User: The target is the PqqD family peptide modification chaperone from Metabacillus, possibly one domain of it: MINKKPVLDYLINIKKAGKDTYLIRGRESWVLNDVAEEVCMLATGKNTVGEMSKLISTKFNEKENVVQDDIKDLLLYFERENIIKF
The starting nanobody is: DVQLVESGGGLVHPGGSLRLSCAASGRTYRILEIGWFRQAPGKDREFVAAILWKSDTTYYADSVQGRFTISRDNDKNSVYLQMNSLKPEDTAVYYCAALASVRVSLRPEDYDYWGRGTQVTVSS

In silico complex, binder last:
């Protein structure tokens, strides 16, 4: 996974409503926590999972391996829901 | 990981008020929602109130609507439950819990992190 470059499915729209960020696909929606928002912003097909982990860990002032584990779990969920592709 | 610490429980007469506090620490960037749940002796844990971690969106159980107010202090990573017009039926251990997900839920089984609880007793 670490060398994969995830990309948001083209049917996914990111929408901000007040302080919340949503993923919208047709009638489906998800509310993003802070780490999920960062992952979605970086899921452009240009960043590896390793690069995301470094960028996001720096932003949250947290250990890279801790953030990487959180990102891997999130990306597996997003793949199952067809939110991202590797 | 995420740690939650409740405080503010106690003994109060019917009609009184209490304010519960929940301090969150650790990997709080994972939190979507903080909820208060309660468990009376011999009963299942039940939903009381919830608030989205980043916004003012709140949810209340019907039994507490209009009497309880959930709020958040952004600077202190803290969530509060103001409990007014307390009744003997509100007697329970109150738990703070955090949902680390991308979908809102009010079900206790969906919440990932739990505090140890604080006792609230409403008695004559």
């Amino acid at each position: 996974m670490i060398n994969k470059k995830p990309v948001l499915d083209y049917l996914i729209n990111i929408k901000k409503a007040g302080k919340d960020t949503y993923l919208i696909r047709g009638r489906e929606s998800w509310v993003l926590n802070d780490v999920a928002e960062e992952v979605c912003m970086l899921a452009t097909g240009k960043n590896t999972v390793g690069e995301m982990s470094k960028l996001i860990s720096t932003k949250f002032n947290e250990k890279e391996n801790v953030v990487q584990d959180d990102i891997k779990d999130l990306l597996l969920y997003f793949e199952r829901e067809n939110i991202i592709k590797f | 990981d995420v740690q939650l610490v409740e405080s503010g429980g106690g003994l109060v007469h019917p009609g009184g008020s209490l304010r519960l506090s929940c301090a969150a620490s650790g990997r709080t960037y994972r939190i979507l929602e903080i909820g208060w749940f309660r468990q009376a002796p011999g009963k299942d844990r039940e939903f009381v109130a919830a608030i989205l971690w980043k916004s003012d969106t709140t949810y209340y159980a019907d039994s507490v609507q209009g009497r309880f107010t959930i709020s958040r202090d952004n600077d202190k990573n803290s969530v509060y439950l103001q409990m007014n017009s307390l009744k003997p039926e509100d007697t329970a251990v109150y738990y703070c819990a955090a949902l680390a997900s991308v979908r809102v839920s009010l079900r206790p089984e969906d919440y990932d992190y739990w505090g140890r609880g604080t006792q609230v007793t409403v008695s004559s």
Where do they meet?

Advisor: The nanobody's CDR loops cover the target's strand at Trp30 and Val31, the following Leu32 and Asn33, and helices bearing Asp34, Glu37, Asp70 and Tyr77. Numbering runs sequentially along each chain, without an antibody scheme. All structures and outcomes here are computed predictions, not measurements. Each step changes the parent, the best nanobody so far.

User: Arg30 in CDR1 forms a salt bridge with target Asp70. Would you expect arginine 30 to glutamine to help engagement?

Advisor: No, predicted engagement seems unaffected, so the parent stays. Glutamine hydrogen-bonds to Asp70 and keeps a backbone bond to target Asn33, suggesting that a neutral partner suffices.

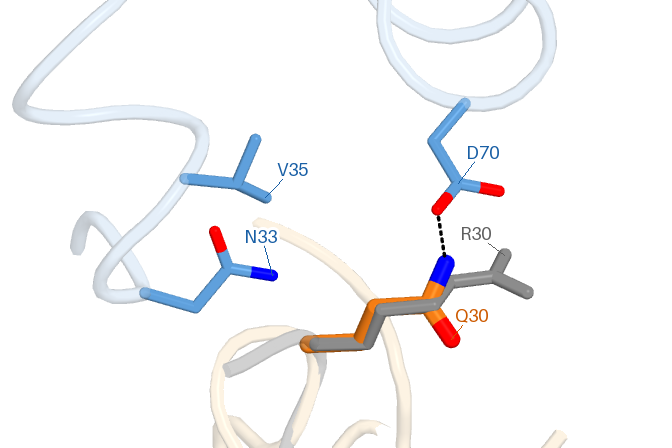
Arginine 30 to glutamine near target Asn33 and Asp70, with the old side chain gray, the new orange and target residues blue. Each close-up shows one of several predicted models, with close polar atoms joined by dashes; the text counts only contacts that most of the models share.

User: Tyr29 in CDR1 lies against target Val35 and Phe60 and hydrogen-bonds to Asp70. Val102 in CDR3 nestles against target Trp30, Tyr77 and Phe78. With tyrosine 29 to histidine and valine 102 to isoleucine, is predicted binding weaker?

Advisor: Yes, it is weaker, and no reliable pose emerges. Either a smaller ring or a crowded hydrophobic patch could be responsible.

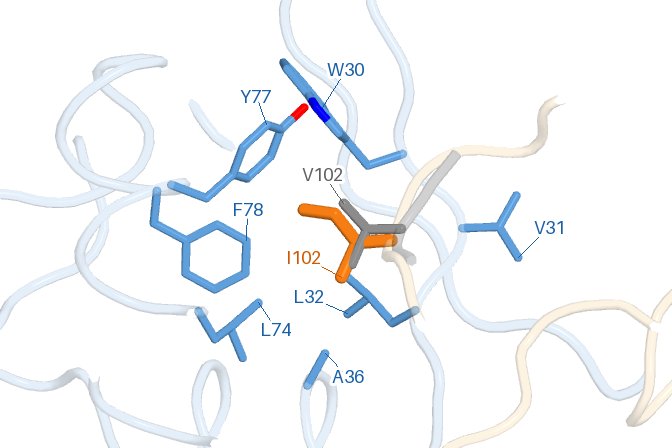
Valine 102 to isoleucine among target Trp30, Tyr77 and Phe78.

User: Ile31 in CDR1 grazes target Asn33, and Leu52 in CDR2 grazes target Asp20. Are tyrosine 29 to phenylalanine, isoleucine 31 to valine and leucine 52 to phenylalanine together predicted to bind more strongly?

Advisor: No, the variant appears to bind more weakly, and its placement is uncertain. Phenylalanine lacks the hydroxyl for Asp70, though any of the substitutions could contribute.

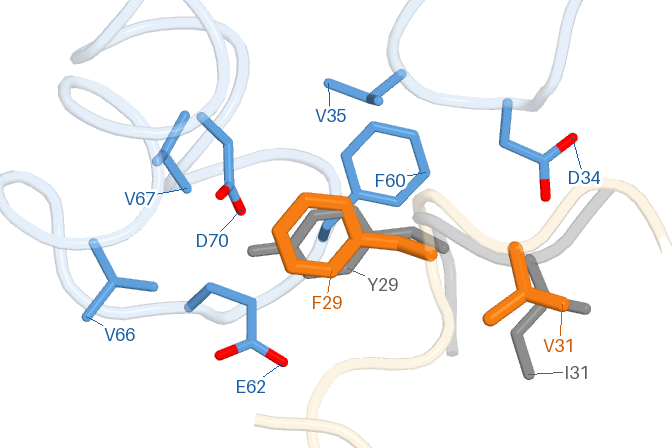
Tyrosine 29 to phenylalanine and isoleucine 31 to valine near target Val35, Phe60 and Asp70.

User: Arg27 in CDR1 rests on target Val66 and pairs with Asp70. Should arginine 27 to histidine help?

Advisor: No, it should hinder engagement, and the pose is unresolved. Shorter and mostly neutral, histidine probably cannot replace that salt bridge.

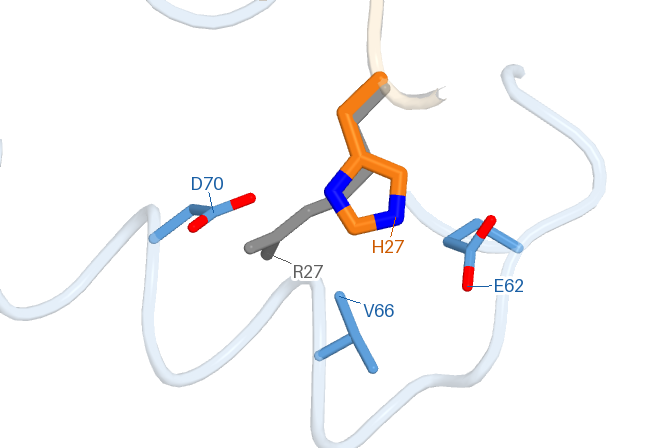
Arginine 27 to histidine near target Val66 and Asp70.

User: Lys54 in CDR2 forms salt bridges with target Asp34 and Glu37, while Ser101 in CDR3 brushes target Val31 and Asn33. Do lysine 54 to arginine and serine 101 to glycine weaken predicted binding?

Advisor: No, predicted binding improves, making this the parent. Arg54 keeps both bridges, hydrogen-bonds to the backbone of target Leu32 and rests against Asn33, while Gly101's backbone bonds to Asn33. Arginine's extra donors and glycine's compactness may both tighten the fit.

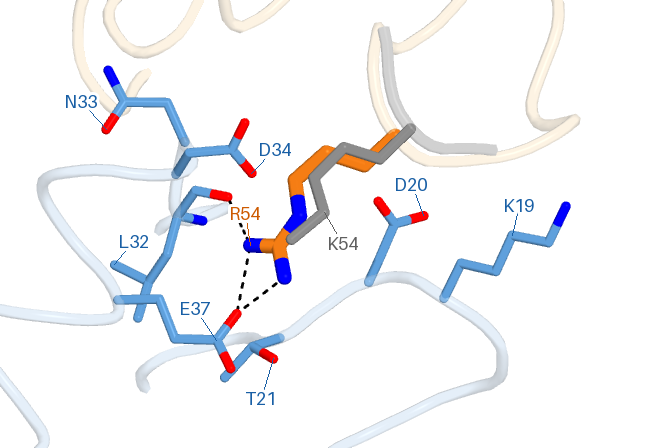
Lysine 54 to arginine beside target Leu32, Asn33, Asp34 and Glu37.

User: The nanobody's Leu32, in CDR1, leans on target Val31. Is combining leucine 32 to phenylalanine, arginine 54 to tryptophan and glycine 101 to serine predicted to strengthen binding?

Advisor: No, it appears far weaker, with no dependable pose. Lost charge and added bulk are both plausible causes.

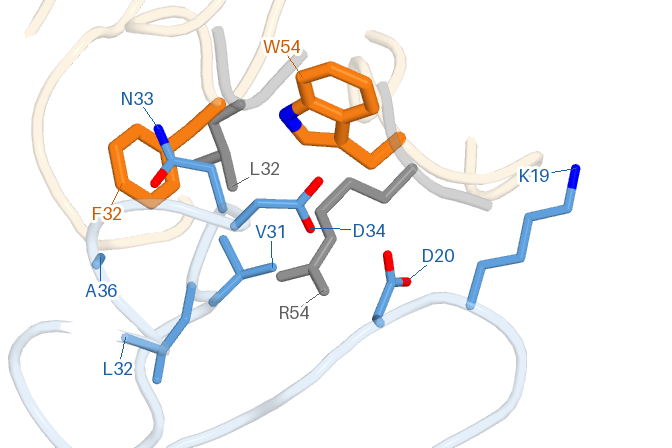
Arginine 54 to tryptophan and leucine 32 to phenylalanine near target Val31 and Asp34.

User: Thr57 in CDR2 only skims target Asp20. Would you expect threonine 57 to glycine to help?

Advisor: No, it should hinder engagement. Glycine makes no lasting target contact and may leave the loop too flexible.

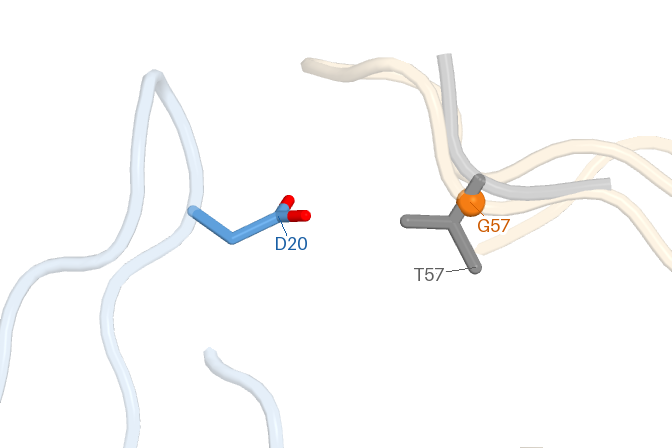
Threonine 57 to glycine near target Asp20.

User: Ile31 still grazes target Asn33. Is isoleucine 31 to histidine predicted to bind less well than the parent?

Advisor: Yes, much less well, with no trustworthy pose. That faint contact does not explain so large a drop.

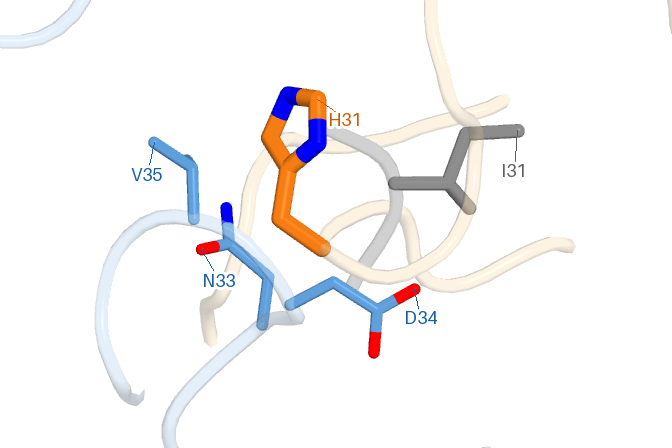
Isoleucine 31 to histidine, overlaid on the parent's pose near target Asn33 and Asp34.

User: Thr58 in CDR2 has no steady target contact. Is threonine 58 to alanine predicted to bind more strongly?

Advisor: No, it appears comparable, so the parent stays. Alanine also sits clear of the target.

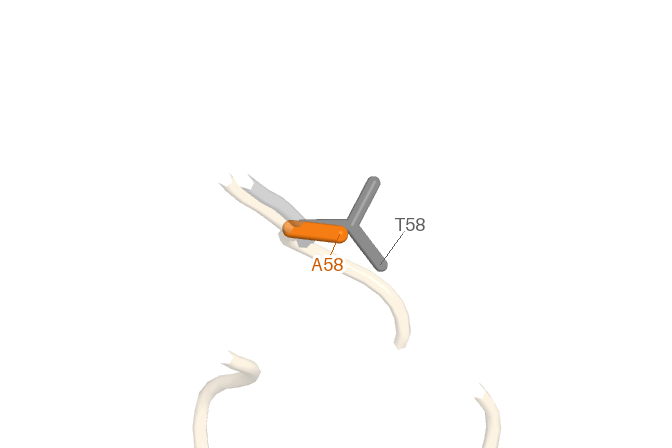
Threonine 58 to alanine, with no target residue nearby.

User: Should isoleucine 31 to histidine and threonine 58 to alanine help together?

Advisor: No, they should greatly hinder engagement, and the pose is again uncertain. The separate results point to the histidine.

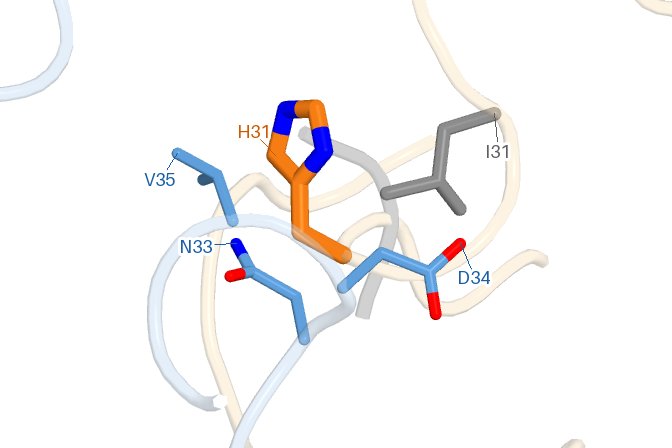
Isoleucine 31 to histidine, overlaid on the parent's pose beside target Asn33 and Val35.

User: Glu33 in CDR1 and Asp56 in CDR2 also lack steady target contacts. Do glutamate 33 to methionine, aspartate 56 to glycine and threonine 58 to alanine weaken predicted binding?

Advisor: No, it improves, and this becomes the parent. None of the new residues holds a contact, but in CDR3 Arg103 now hydrogen-bonds to target Tyr77 and Val104 meets target Val31. Removing two negative charges may suit this acidic site, although neither removal is tested alone.

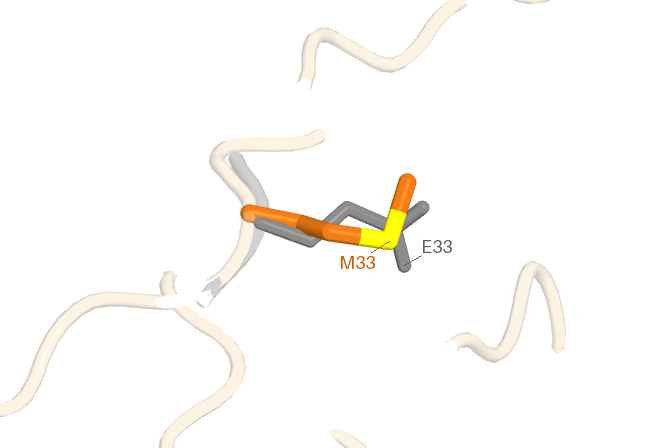
Glutamate 33 to methionine, with no target residue nearby.

User: Arg103 also lies on target Trp30, while Tyr29 bonds to target Asp70 and Arg54 to the target's Leu32 backbone. Are tyrosine 29 to phenylalanine, arginine 54 to lysine and arginine 103 to lysine predicted to strengthen binding?

Advisor: No, it appears much weaker. The hydrogen bonds to target Asp70, Leu32 and Tyr77 vanish, as do Arg27's salt bridge and position 29's backbone bond to target Val35. These conservative substitutions seem to sacrifice precise polar contacts, though their shares are unclear.

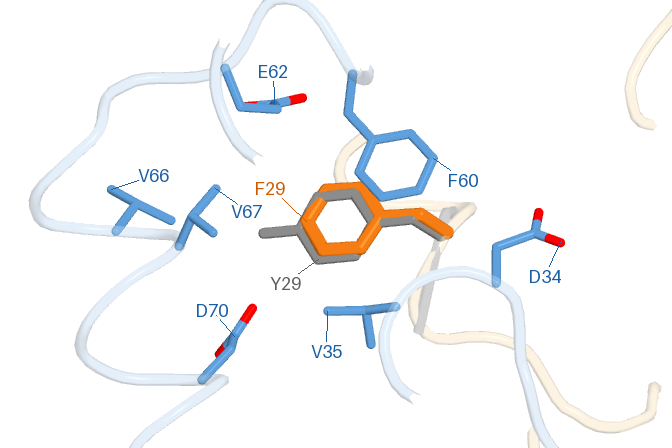
Tyrosine 29 to phenylalanine near target Val35, Phe60 and Asp70.

User: In this parent too, Ile31 just brushes target Asn33. Would you expect isoleucine 31 to histidine to help here?

Advisor: Yes, it should help, and it is carried forward. His31 still only grazes Asn33, but Tyr29 gains packing against target Glu62 and Val67. Since Ala58 alone does not rescue histidine, the reversal probably depends on Met33, Gly56 or both, perhaps through loop shape.

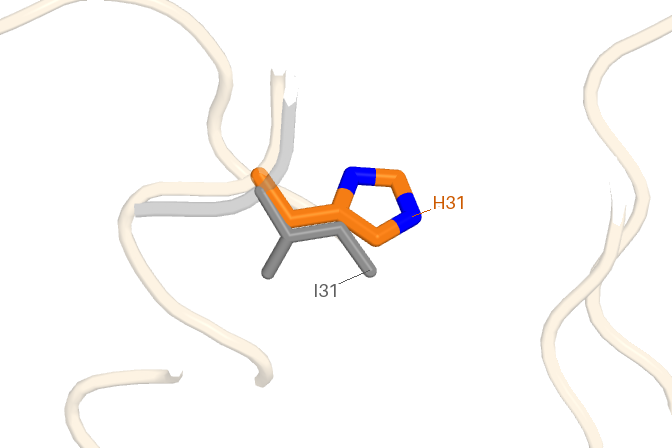
Isoleucine 31 to histidine, with no target residue close enough to draw.

User: Arg30 pairs with target Asp70, and Arg54 with target Asp34 and Glu37. Do arginine 30 to threonine and arginine 54 to glutamine weaken predicted binding?

Advisor: Yes, greatly. Both positions lose their salt bridges: Thr30 still rests on Asp70, and Gln54 keeps only a hydrogen bond to Asp34. The earlier tolerance of Gln30 hints that position 54 matters more, but threonine may also hurt.

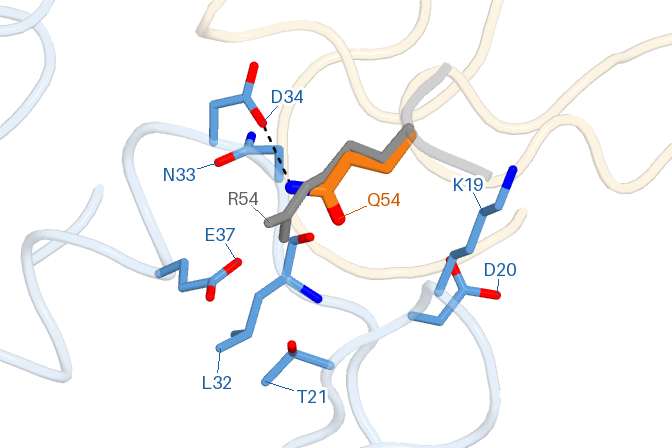
Arginine 54 to glutamine near target Asp34 and Glu37.

User: Ala100 in CDR3 makes no lasting target contact. Is alanine 100 to valine predicted to bind more strongly?

Advisor: Yes, it appears to, and it becomes the parent. Contacts do not explain this, since valine makes none either; its branched side chain might steady the loop.

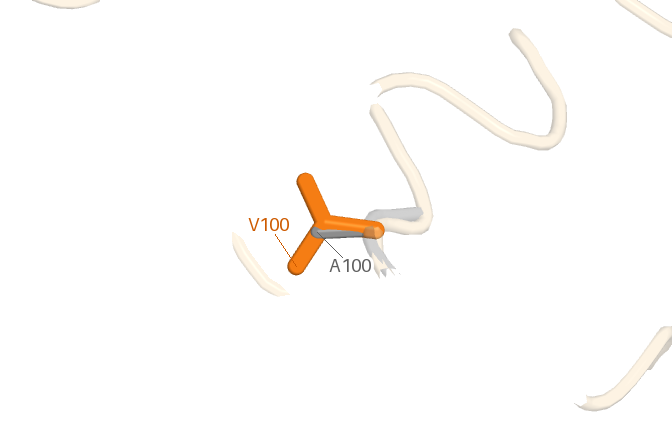
Alanine 100 to valine, with no target residue nearby.

User: The nanobody's Leu32 still leans on target Val31. Should leucine 32 to proline help?

Advisor: No, it should severely hinder engagement. Proline still touches Val31, but Tyr29 loses its backbone bonds to target Asp34 and Val35, suggesting that the rigid ring distorts CDR1.

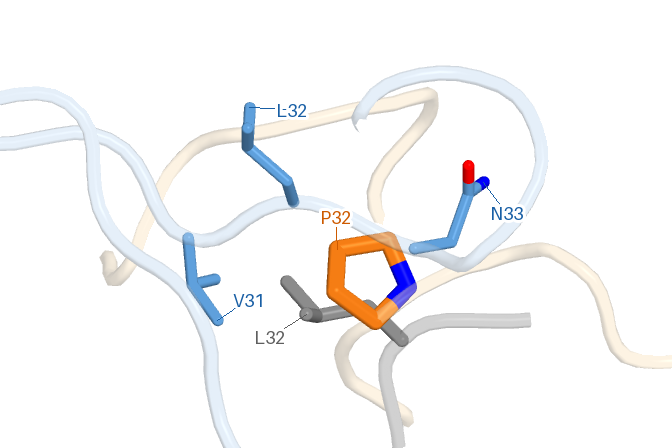
Leucine 32 to proline beside target Val31.

User: Arg103 rests on target Trp30. Is arginine 103 to lysine alone predicted to bind less well?

Advisor: No, about as well, so the parent stays. Lysine keeps that packing and hydrogen-bonds to the backbone of target Ser29. The earlier loss involving Lys103 therefore probably comes from positions 29 or 54.

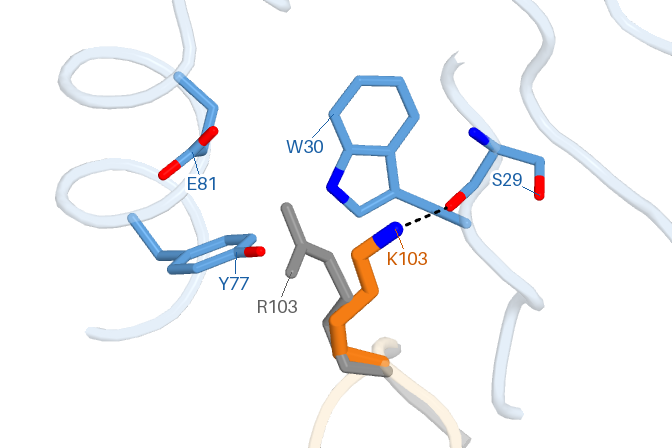
Arginine 103 to lysine near target Ser29 and Trp30.

User: Ser55 in CDR2 hydrogen-bonds to target Asp20. Is serine 55 to asparagine predicted to bind more strongly?

Advisor: No, it appears far weaker. Asparagine keeps the bond and presses against Asp20, but Tyr29 leaves target Val67 and Val104 leaves target Val31. The extra bulk may nudge the nanobody aside.

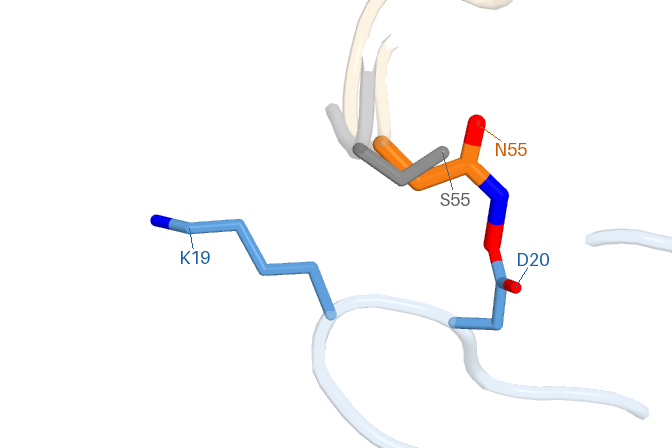
Serine 55 to asparagine near target Lys19 and Asp20.

User: Thr57 lightly touches target Asp20. Would you expect threonine 57 to arginine to help?

Advisor: No, it should hinder engagement badly, and no convincing pose forms. Despite the complementary charge, arginine may not fit. With glycine also predicted worse, threonine may support the loop's shape.

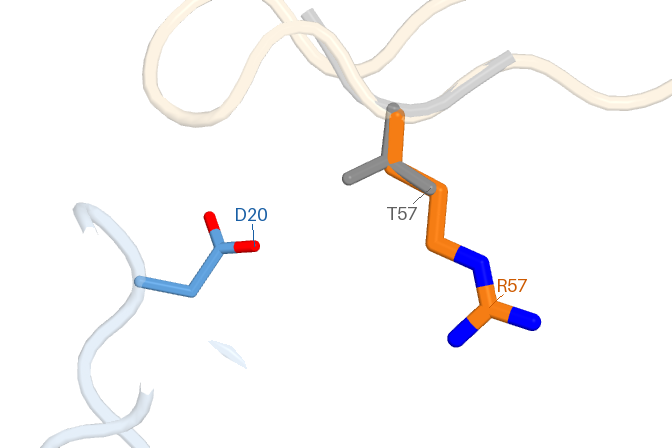
Threonine 57 to arginine, overlaid on the parent's pose near target Asp20.

User: Which design comes out best?

Advisor: The parent carrying His31, Met33, Arg54, Gly56, Ala58, Val100 and Gly101, confidently modelled and predicted to bind far better than the start: DVQLVESGGGLVHPGGSLRLSCAASGRTYRHLMIGWFRQAPGKDREFVAAILWRSGTAYYADSVQGRFTISRDNDKNSVYLQMNSLKPEDTAVYYCAALVGVRVSLRPEDYDYWGRGTQVTVSS

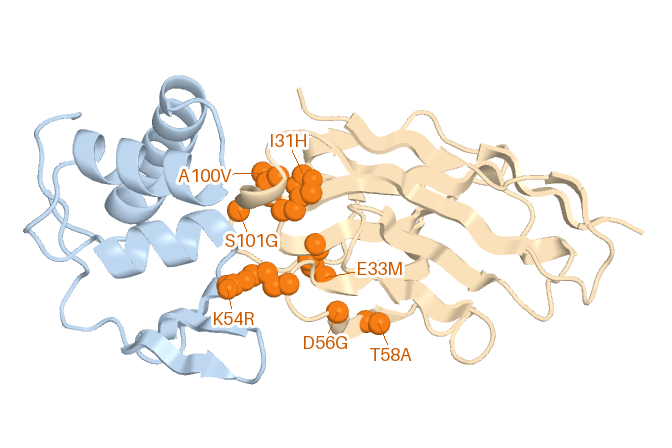
The final complex, with the target pale blue, the nanobody pale orange and changed side chains as orange spheres.

User: What does this target want from a binder?

Advisor: The predictions favor positive and polar partners for its acidic residues: Arg27 and Tyr29 for target Asp70, Arg54 for target Asp34 and Glu37, and a small Ser55 for target Asp20. Tyr29 also supplies ring packing and backbone bonds, while nanobody Leu32, Val102 and Val104 cover the hydrophobic patch around target Val31, with Gly101 bonding to target Asn33. Position 30 accepts arginine or glutamine, and 103 arginine or lysine.

Around these contacts, they favor Thr57, Val100, neutral residues at 33 and 56, and His31 only alongside the Met33, Gly56 and Ala58 set. They disfavor histidine at 27, proline at 32, asparagine at 55, glycine or arginine at 57, and combinations that replace Tyr29 or Arg54.